# Designing a minibinder against a YceI-like protein

A phenylalanine on a short helix is the landmark of this site on a lipid/polyisoprenoid-binding YceI-like domain-containing protein from Alphaproteobacteria. Around it lie leucines, a tyrosine and a helix carrying charged side chains. The binder is a three-helix protein of 63 residues. Nothing here comes from a binding measurement: every structure and every effect is predicted.

Target: MLLVATLALSSPVLASPQTQVVTAANTQVSFSIRYLLVAKATGRFSDVSGSFTFDPQTDEVGGIDVAIATSSVDTGSPARDRDLQGADFFASDEYPTMRFIGHETVRTGPHSGRVSGNLTLRGITRPVVLEVSLDHRRATATTSIRRSDFGMQPGLASLFIADRVAIRIEISDLPHGTDPATGGPLPPA

Starting design: MDEEERAIVEAFEAARRRHPNNVAPAFVALEKFFRRFMPEPKGESDRRLLDAFYRLKREYRRR

Backbone model:
């Protein structure tokens, strides 16, 4: 009886997680910090790399491993960028990269979730939670960290610069799922 | 008092608490902060903060 093997159908759409490559072209990493209570400085990192897995049928995310070159910081001020790479901040000569490794993802809504992981920055590893939302092939992750948790101690300037740093990550061009009723893309939302 | 003036007064008082009998170290700390972190003001808010700082400094010199 050998009739069973002939019609093992493959799925017409990948039903399993797909590896996504993190690049400078598909990913924007930005931060903001308050100073003198009322002012806000913003910056970005232009050198980002890594990977994660994403299942476009379920919106599940895993395998997160992202690295950022700290010397790629850009606040629009070359003098500030050099200072941020120094010993009081990133110490980029000693710690050229910061790295986030995710280890648990929990869904919080139809298009939202929370990723728990570890951020290594300035050679110090701390737990960090990302709040993630998906909207039409774009993922947005937000979190905040404390500079002091990573040994960033700029002396008396600490009186004038907030300890909390807001971080935003946007990843574009995620694969879409397939609607089984139409064979086309799943609707956004 | 506008938002930037209040922010400068609060920053000055925070620095001043470290040296309650002498205001000079608080002004030095704020001047070093502006020189290091705002060498080129990046918009109207930064300029108003810097202007508020120098107004406060001038007021103390007259006392």
């Amino acid at each position: 009886m050998l009739l069973v093997a002939t019609l093992a159908l493959s799925s017409p759409v990948l039903a399993s997680p797909q590896t996504q490559v993190v690049t400078a072209a598909n990913t924007q990493v930005s931060f903001s910090i308050r100073y003198l209570l009322v002012a806000k400085a913003t910056g970005r990192f232009s050198d980002v790399s890594g990977s994660f897995t994403f299942d476009p049928q379920t919106d599940e995310v895993g395998g997160i491993d992202v690295a950022i070159a700290t010397s790629s910081v850009d606040t629009g001020s070359p003098a500030r960028d050099r200072d941020l790479q120094g010993a009081d901040f990133f110490a980029s000569d000693e710690y050229p990269t910061m790295r986030f490794i995710g280890h648990e993802t929990v869904r919080t809504g139809p298009h939202s979730g929370r990723v728990s992981g570890n951020l290594t920055l300035r050679g110090i590893t701390r737990p960090v939670v990302l709040e993630v939302s998906l909207d039409h092939r774009r993922a947005t992750a937000t979190t905040s960290i404390r500079r002091s948790d990573f040994g960033m101690q700029p002396g008396l300037a600490s009186l004038f610069i907030a300890d909390r740093v807001a971080i935003r990550i946007e990843i574009s061009d995620l694969p879409h799922g397939t609607d089984p009723a139409t064979g086309g893309p799943l609707p956004p939302a | 008092m506008d938002e930037e003036e209040r922010a400068i007064v609060e920053a000055f008082e925070a620095a001043r608490r470290r040296h309650p009998n002498n205001v000079a170290p608080a002004f030095v700390a704020l001047e070093k902060f502006f020189r290091r972190f705002m060498p080129e003001p990046k918009g109207e808010s930064d300029r108003r903060l810097l202007d508020a700082f120098y107004r406060l400094k001038r007021e103390y010199r007259r006392r």

At the start, the binder's first and second helices surround that phenylalanine, F160, while its third lies against target L36 and V38. Each step mutates the working design, the best binder so far.

## The second helix and its neighbours

Step 1 combines A15I, F33H, R36H and F37V, and predicted affinity decreases sharply. Binder F33 normally nestles among target Y35, L36, A157, F160 and I161, and F37 reaches F89. A15 meets target F160, while R36 pairs with D83 and D88. The variant cannot be placed reliably, plausibly because it gives up both greasy bulk and positive charge. It is dropped.

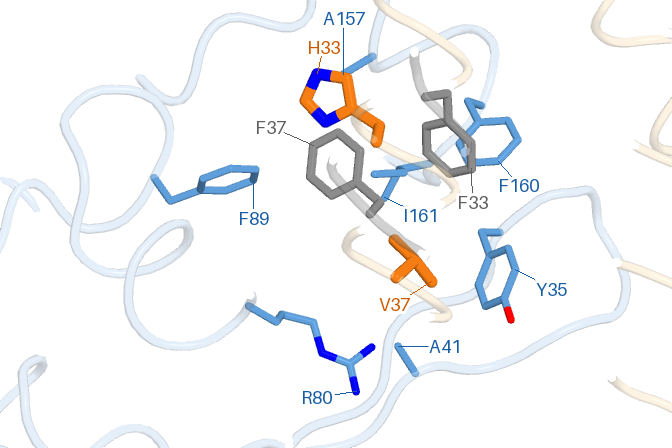
F33H and F37V near target Y35, F89, F160 and I161, with old side chains gray, new ones orange and target residues blue. Each close-up shows one of several predicted models, with close polar atoms joined by dashes; a bond that most other predictions lack is treated as absent in the text.

With F33Y, P39A and D46L, step 2 is expected to give a much weaker binder. Tyrosine brings a hydroxyl into F33's largely nonpolar surroundings, and leucine cannot keep D46's hydrogen bond to target Y35. P39 only grazes target A79. The binding mode becomes uncertain, no single cause stands out, and the starting design stays.

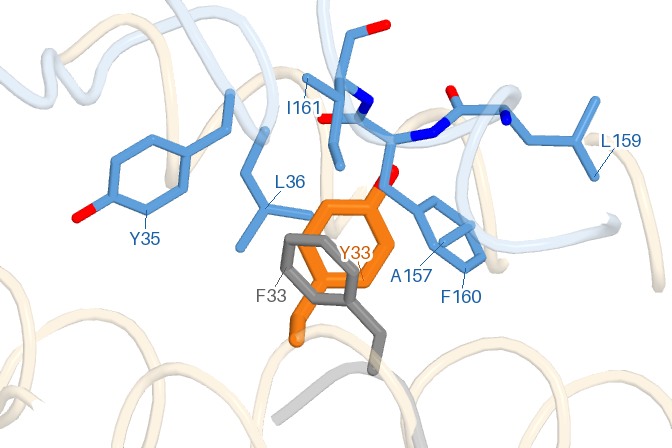
F33Y laid onto the earlier design's pose, near target Y35, L36, F160 and I161.

## Both sides of the target's leucine loop

Step 3 introduces A11Q and S45T, and the modelled interaction gets much stronger. A11 touched only target F160, whereas the longer glutamine also lies along L36 and L37. S45 had no lasting partner, but threonine, with its extra methyl, meets target V38 and A39. Binder F33 loses touch with A157. Broader coverage probably explains the gain, though the mutations share the credit. Both enter the working design.

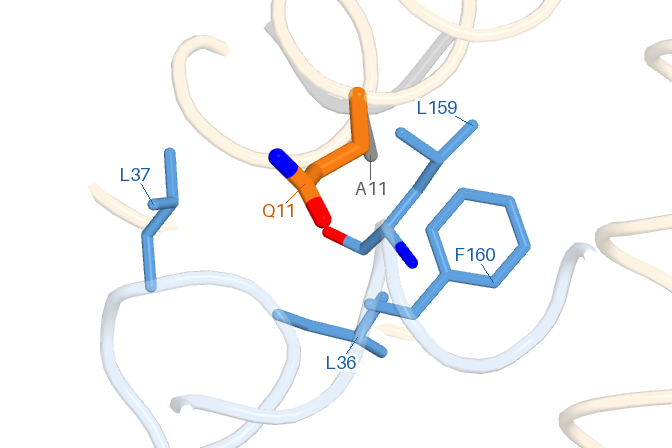
A11Q beside target L36, L37, L159 and F160.

## The pocket beside target F89

Step 4 makes E3P, R18V, F37W and K42E, and the predicted effect is positive. W37 keeps phenylalanine's contacts with target F89 and I161 and its backbone hydrogen bond to R80. It adds contact with Y35, L84 and R80, plus a hydrogen bond to D83. Tryptophan seems well suited here, offering a broad ring and an NH donor.

Meanwhile, binder position 42 trades a hydrogen bond to target G76's backbone for a salt bridge with R80. Position 18 moves from target L159 to L156, and position 3 loosens its hold on V38. All four mutations are kept, with their separate contributions unknown.

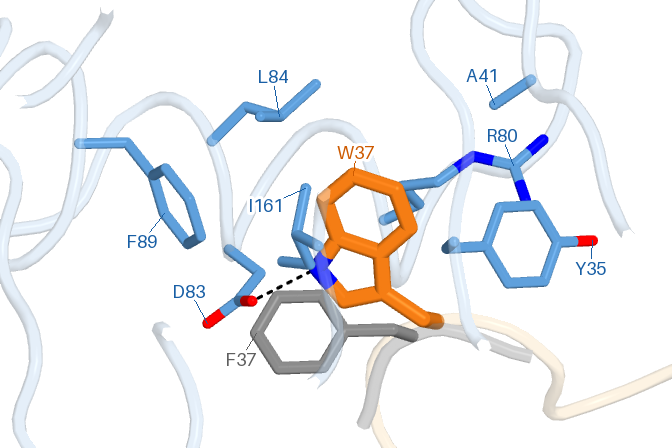
F37W among target Y35, R80, D83, L84, F89 and I161.

## The hydrophobic centre

E10K, Q11H, F33W and L49A make up step 5, which is expected to hurt badly. Histidine may not reproduce Q11's contacts, which now include a hydrogen bond to target L159's backbone. Tryptophan could crowd F33's space, alanine shortens L49's reach toward target L36 and V38, and the charge beside target L37 reverses. With no dependable model of the complex, these remain guesses. The set is discarded.

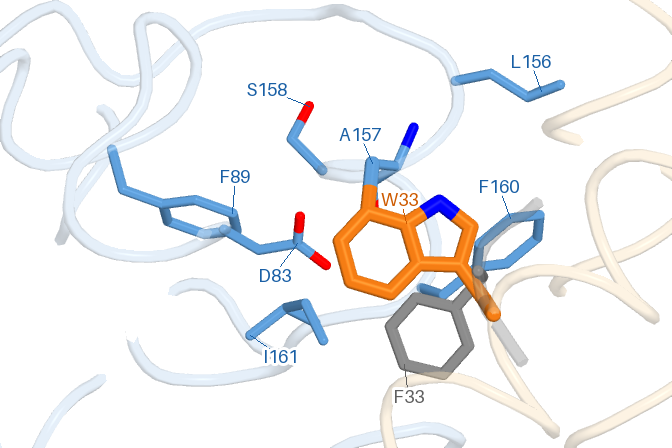
F33W near target A157, F160 and I161.

Step 6 tries A15W, F33L, W37F and E42P, and the modelled interaction gets far weaker. Binder A15 sits against target F160, where tryptophan may not fit. Positions 33 and 37 both shrink, and the side chains bonding to target D83 from position 37 and R80 from position 42 are gone. No convincing arrangement emerges, and none of this is kept.

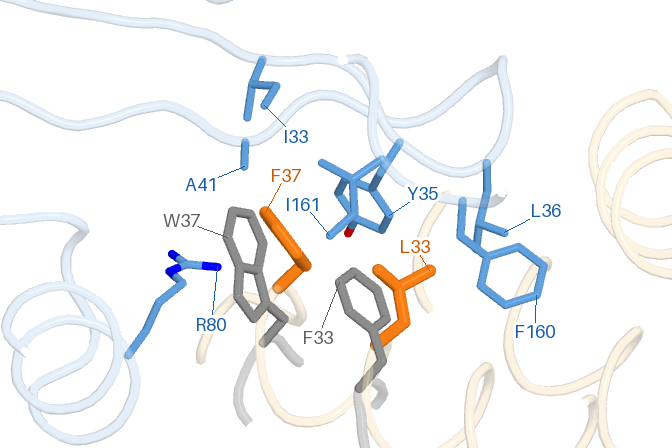
W37F and F33L near target Y35, L36, R80, F160 and I161.

Step 7 brings E4D, I8F, F34K and E42M, with a strongly negative predicted effect. Binder E4 and I8 only brush the target. F34, however, rests on target L36, a poor neighbour for a charged lysine, and methionine cannot replace E42's salt bridge. Either might contribute, but the docking is too uncertain to tell. The working design stands.

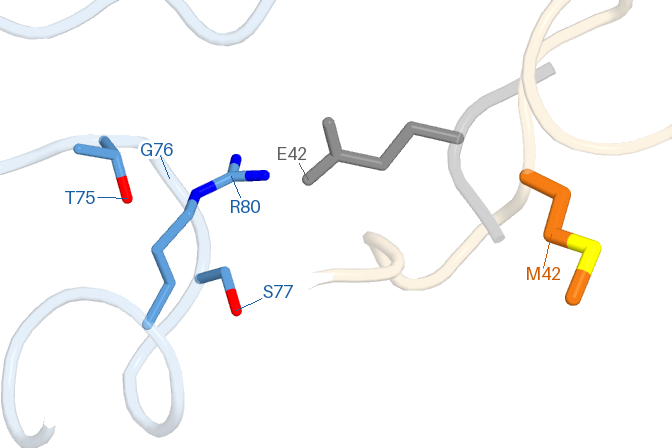
E42M near target G76, S77 and R80.

## The third helix and nearby loops

Step 8 applies N22S, D46E and R48K, and predicted affinity increases. Binder positions 22 and 48 have no persistent target contact before or after. D46 hydrogen-bonded to target Y35, while the longer E46 merely skims Y35 and K40. The contacts do not explain the gain. All three mutations are carried forward.

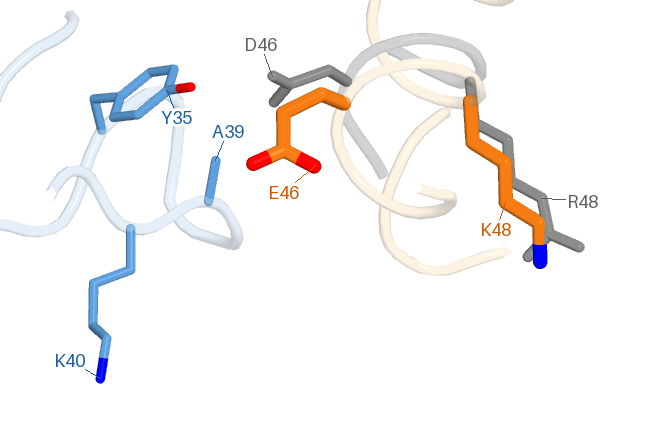
D46E and R48K, with target Y35, A39 and K40.

## The surface spanning target L36 and F160

Step 9, with L30K, F34H and R35K, is expected to yield a far weaker binder. Binder L30 covers target F160 and F34 covers L36, while R35 hardly reaches A79. Making two hydrophobic contacts polar is a likely cause, although the variant has no trustworthy pose to confirm it. It is set aside.

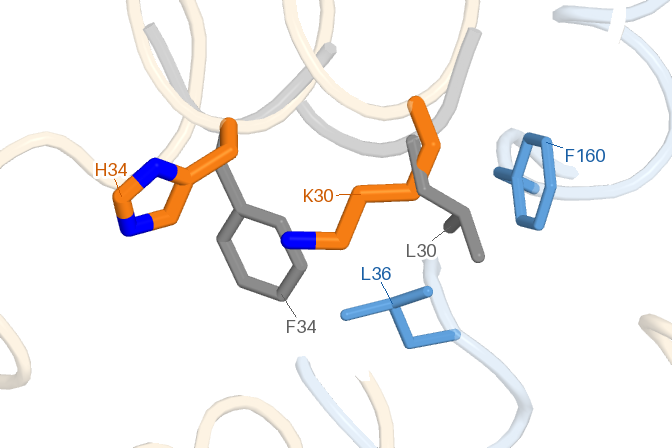
L30K and F34H near target L36 and F160.

After A14L, V23P and F34M in step 10, predicted affinity is about the same. M34 retains the contact with target L36, suggesting that a flexible nonpolar chain can replace the ring. L14 engages target L159 more fully than alanine did, and position 23 stays out of contact. Possibly offsetting this, binder Q11 and R36 lose hydrogen bonds to the target's backbone, and A29 leaves F160. The mutations are not adopted.

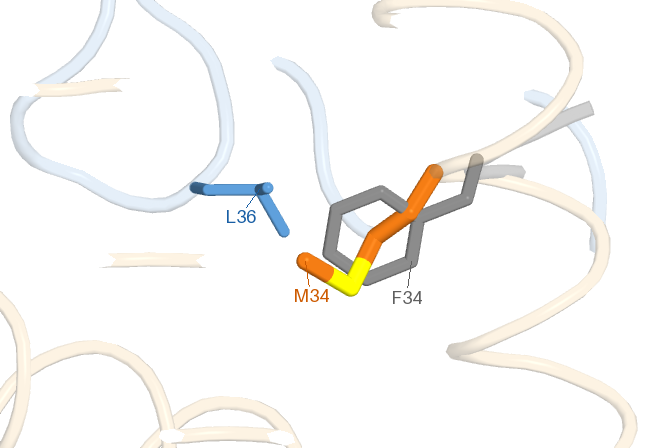
F34M beside target L36.

Step 11 pairs V18A with L49Q, and the modelled interaction gets much weaker. Binder V18 leans on target L156, and L49 on L36 and V38. One becomes smaller and the other polar, so both edges of the hydrophobic surface may suffer. The variant's placement is doubtful, and it is dropped.

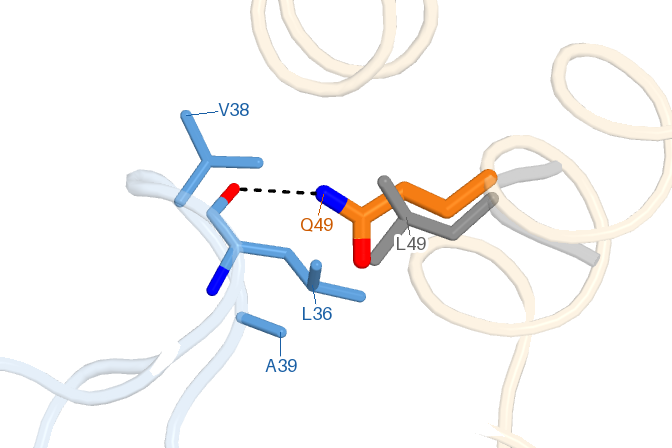
L49Q near target L36, V38 and A39.

For step 12, the mutations are Q11K, A15S and R35Y, and the predicted effect is heavily negative. Lysine puts a charge where Q11 lies against target L36, L37 and F160, and serine puts a hydroxyl beside F160. Both could be costly to bury, whereas binder R35 is peripheral. No reliable complex is predicted, and nothing carries over.

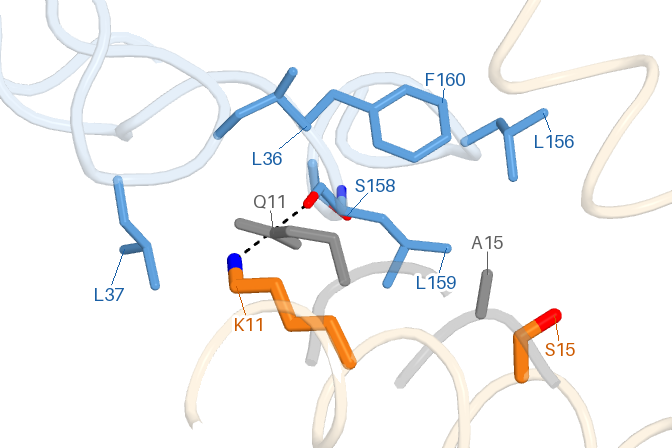
Q11K and A15S near target L36, L37, L159 and F160.

## The rim of the interface

Step 13 combines E4K, A15N, L30F and R36Y, and predicted affinity decreases steeply. Tyrosine cannot form R36's salt bridge with target D83. Both A15 and L30 grow beside target F160 and may crowd it, while E4 has little contact to lose. The binder's position becomes unclear, and the set is rejected.

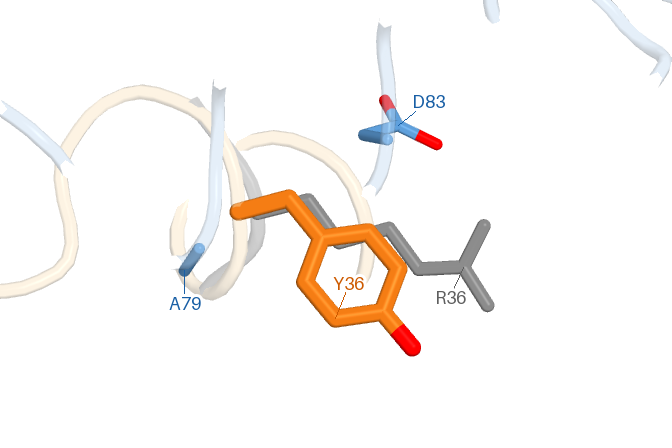
R36Y near target A79 and D83.

Step 14 makes V9E and Y54R, leaving the modelled interaction essentially unchanged. Neither binder position holds a regular target contact in either form, which probably explains why both accept a charge. The working design stays as it is.

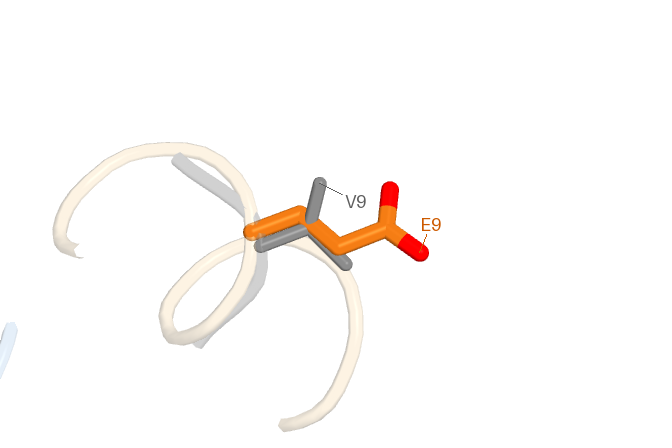
V9E, with no target residue close enough to be drawn.

## From the pocket to the flanking helices

F33L, W37F and T45S together, in step 15, are expected to hurt greatly. L33 keeps target L36, F160 and I161 but loses Y35. F37 still reaches target Y35, F89 and I161 and picks up A41, yet gives up I33, L84, close contact with R80 and the hydrogen bond to D83. S45 loses target A39 and only brushes V38.

Elsewhere, binder Q11 and R36 lose hydrogen bonds to the target's backbone. New contacts, from binder I8 to L36, A15 to L156 and R36 to D88, apparently cannot compensate. The smaller side chains seem to underfill the site, and they are not kept.

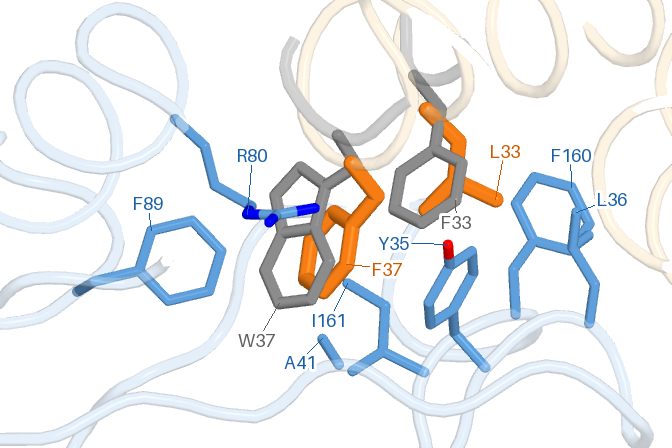
W37F and F33L among target Y35, L36, A41, F89, F160 and I161.

Step 16 tests P25E, A29M and E42Q, and the predicted effect is neutral. M29 adds target L159 to alanine's contacts with L156 and F160, but binder A15 and V18 lose theirs, perhaps an even trade. E25 gives up proline's faint touch on L156. E42's earlier salt bridge is already absent from the working design, and Q42 finds no partner either. The variant is not adopted.

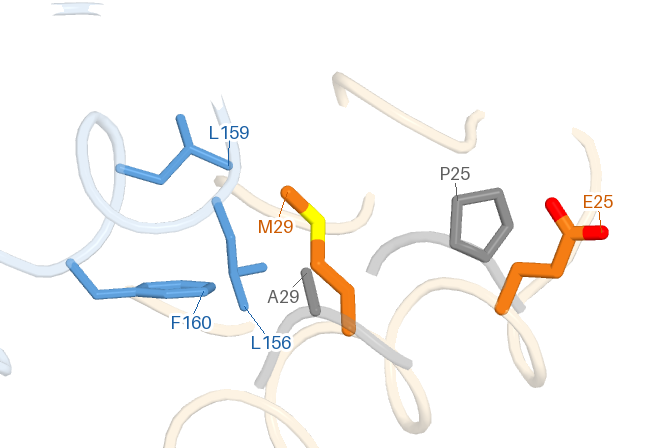
A29M and P25E near target L156, L159 and F160.

Step 17 introduces H19S, R35Q, W37P and E42R, and the result is expected to be a much weaker binder. Binder positions 19, 35 and 42 have little or no target contact, which casts suspicion on W37P. Proline removes the large ring and may distort the backbone that bonds to target R80. The pose is unresolved, and the working design remains.

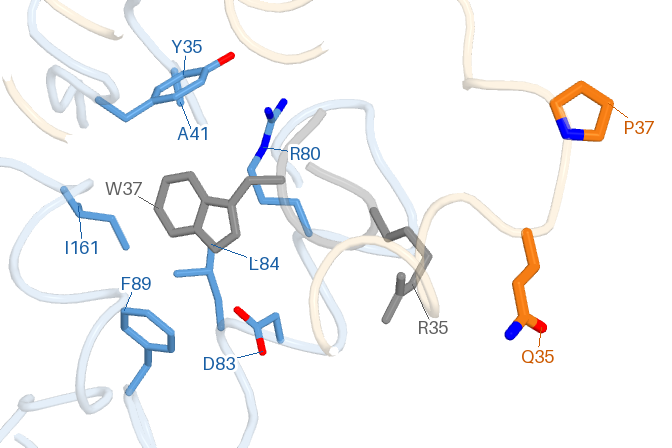
W37P and R35Q laid onto the earlier design's pose, near target Y35, R80, D83 and F89.

With Q11A, L30A, R36E and W37R in step 18, predicted affinity decreases drastically. The alanines strip away surface facing target L36, L37 and F160. E36 may repel target D83, and R37 brings charge into a mostly hydrophobic pocket beside target R80. No credible binding mode is found, and these mutations are discarded.

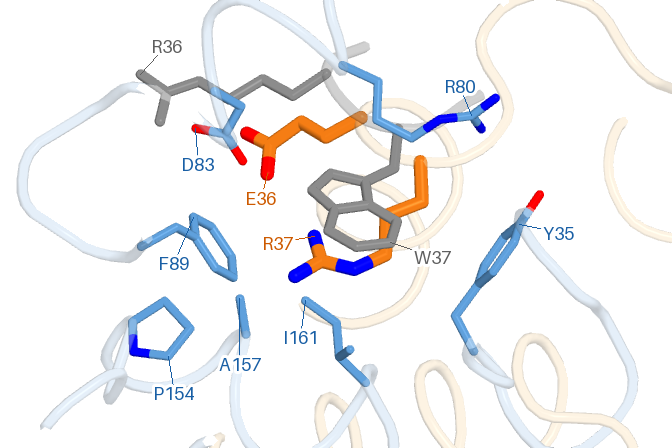
W37R and R36E laid onto the earlier design's pose, near target R80, D83, F89 and I161.

## What this target wants

The best design is the one from step 8, carrying E3P, A11Q, R18V, N22S, F37W, K42E, S45T, D46E and R48K. Its interface is modelled with confidence, and it is expected to be a much stronger binder than the start.

Final design: MDPEERAIVEQFEAARRVHPNSVAPAFVALEKFFRRWMPEPEGETERKLLDAFYRLKREYRRR

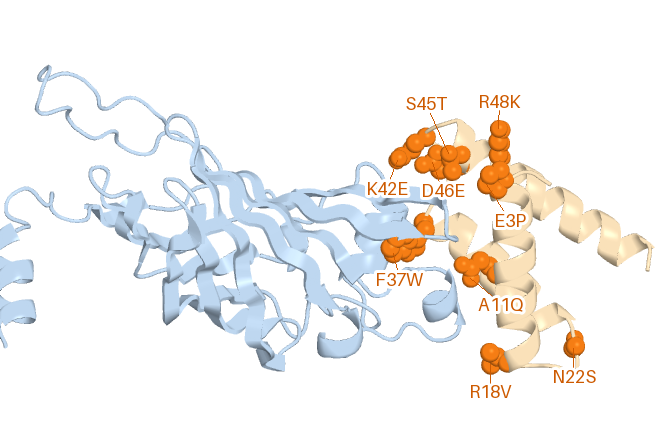
The final complex, with the target pale blue, the binder pale orange and side chains that differ from the start as orange spheres.

The predictions favor broad hydrophobic coverage with a few well-placed polar groups. At the centre, they favor binder F33 among target Y35, L36, F160 and I161, and W37 filling the pocket by L84 and F89 while bonding to D83. Binder R36 supplies a positive charge for that same aspartate.

Around target F160, the favored binder residues are a small A15, a nonpolar L30 and a Q11 long enough to reach L36 and L37. Binder V18 covers target L156, phenylalanine or methionine at 34 covers L36, and T45 and L49 cover V38.

Since mutations came in groups, individual preferences are inferences. Taken together, the predictions argue against shrinking binder positions 33 and 37, enlarging position 15, removing the charge at 36, or making positions 30, 34 and 49 polar.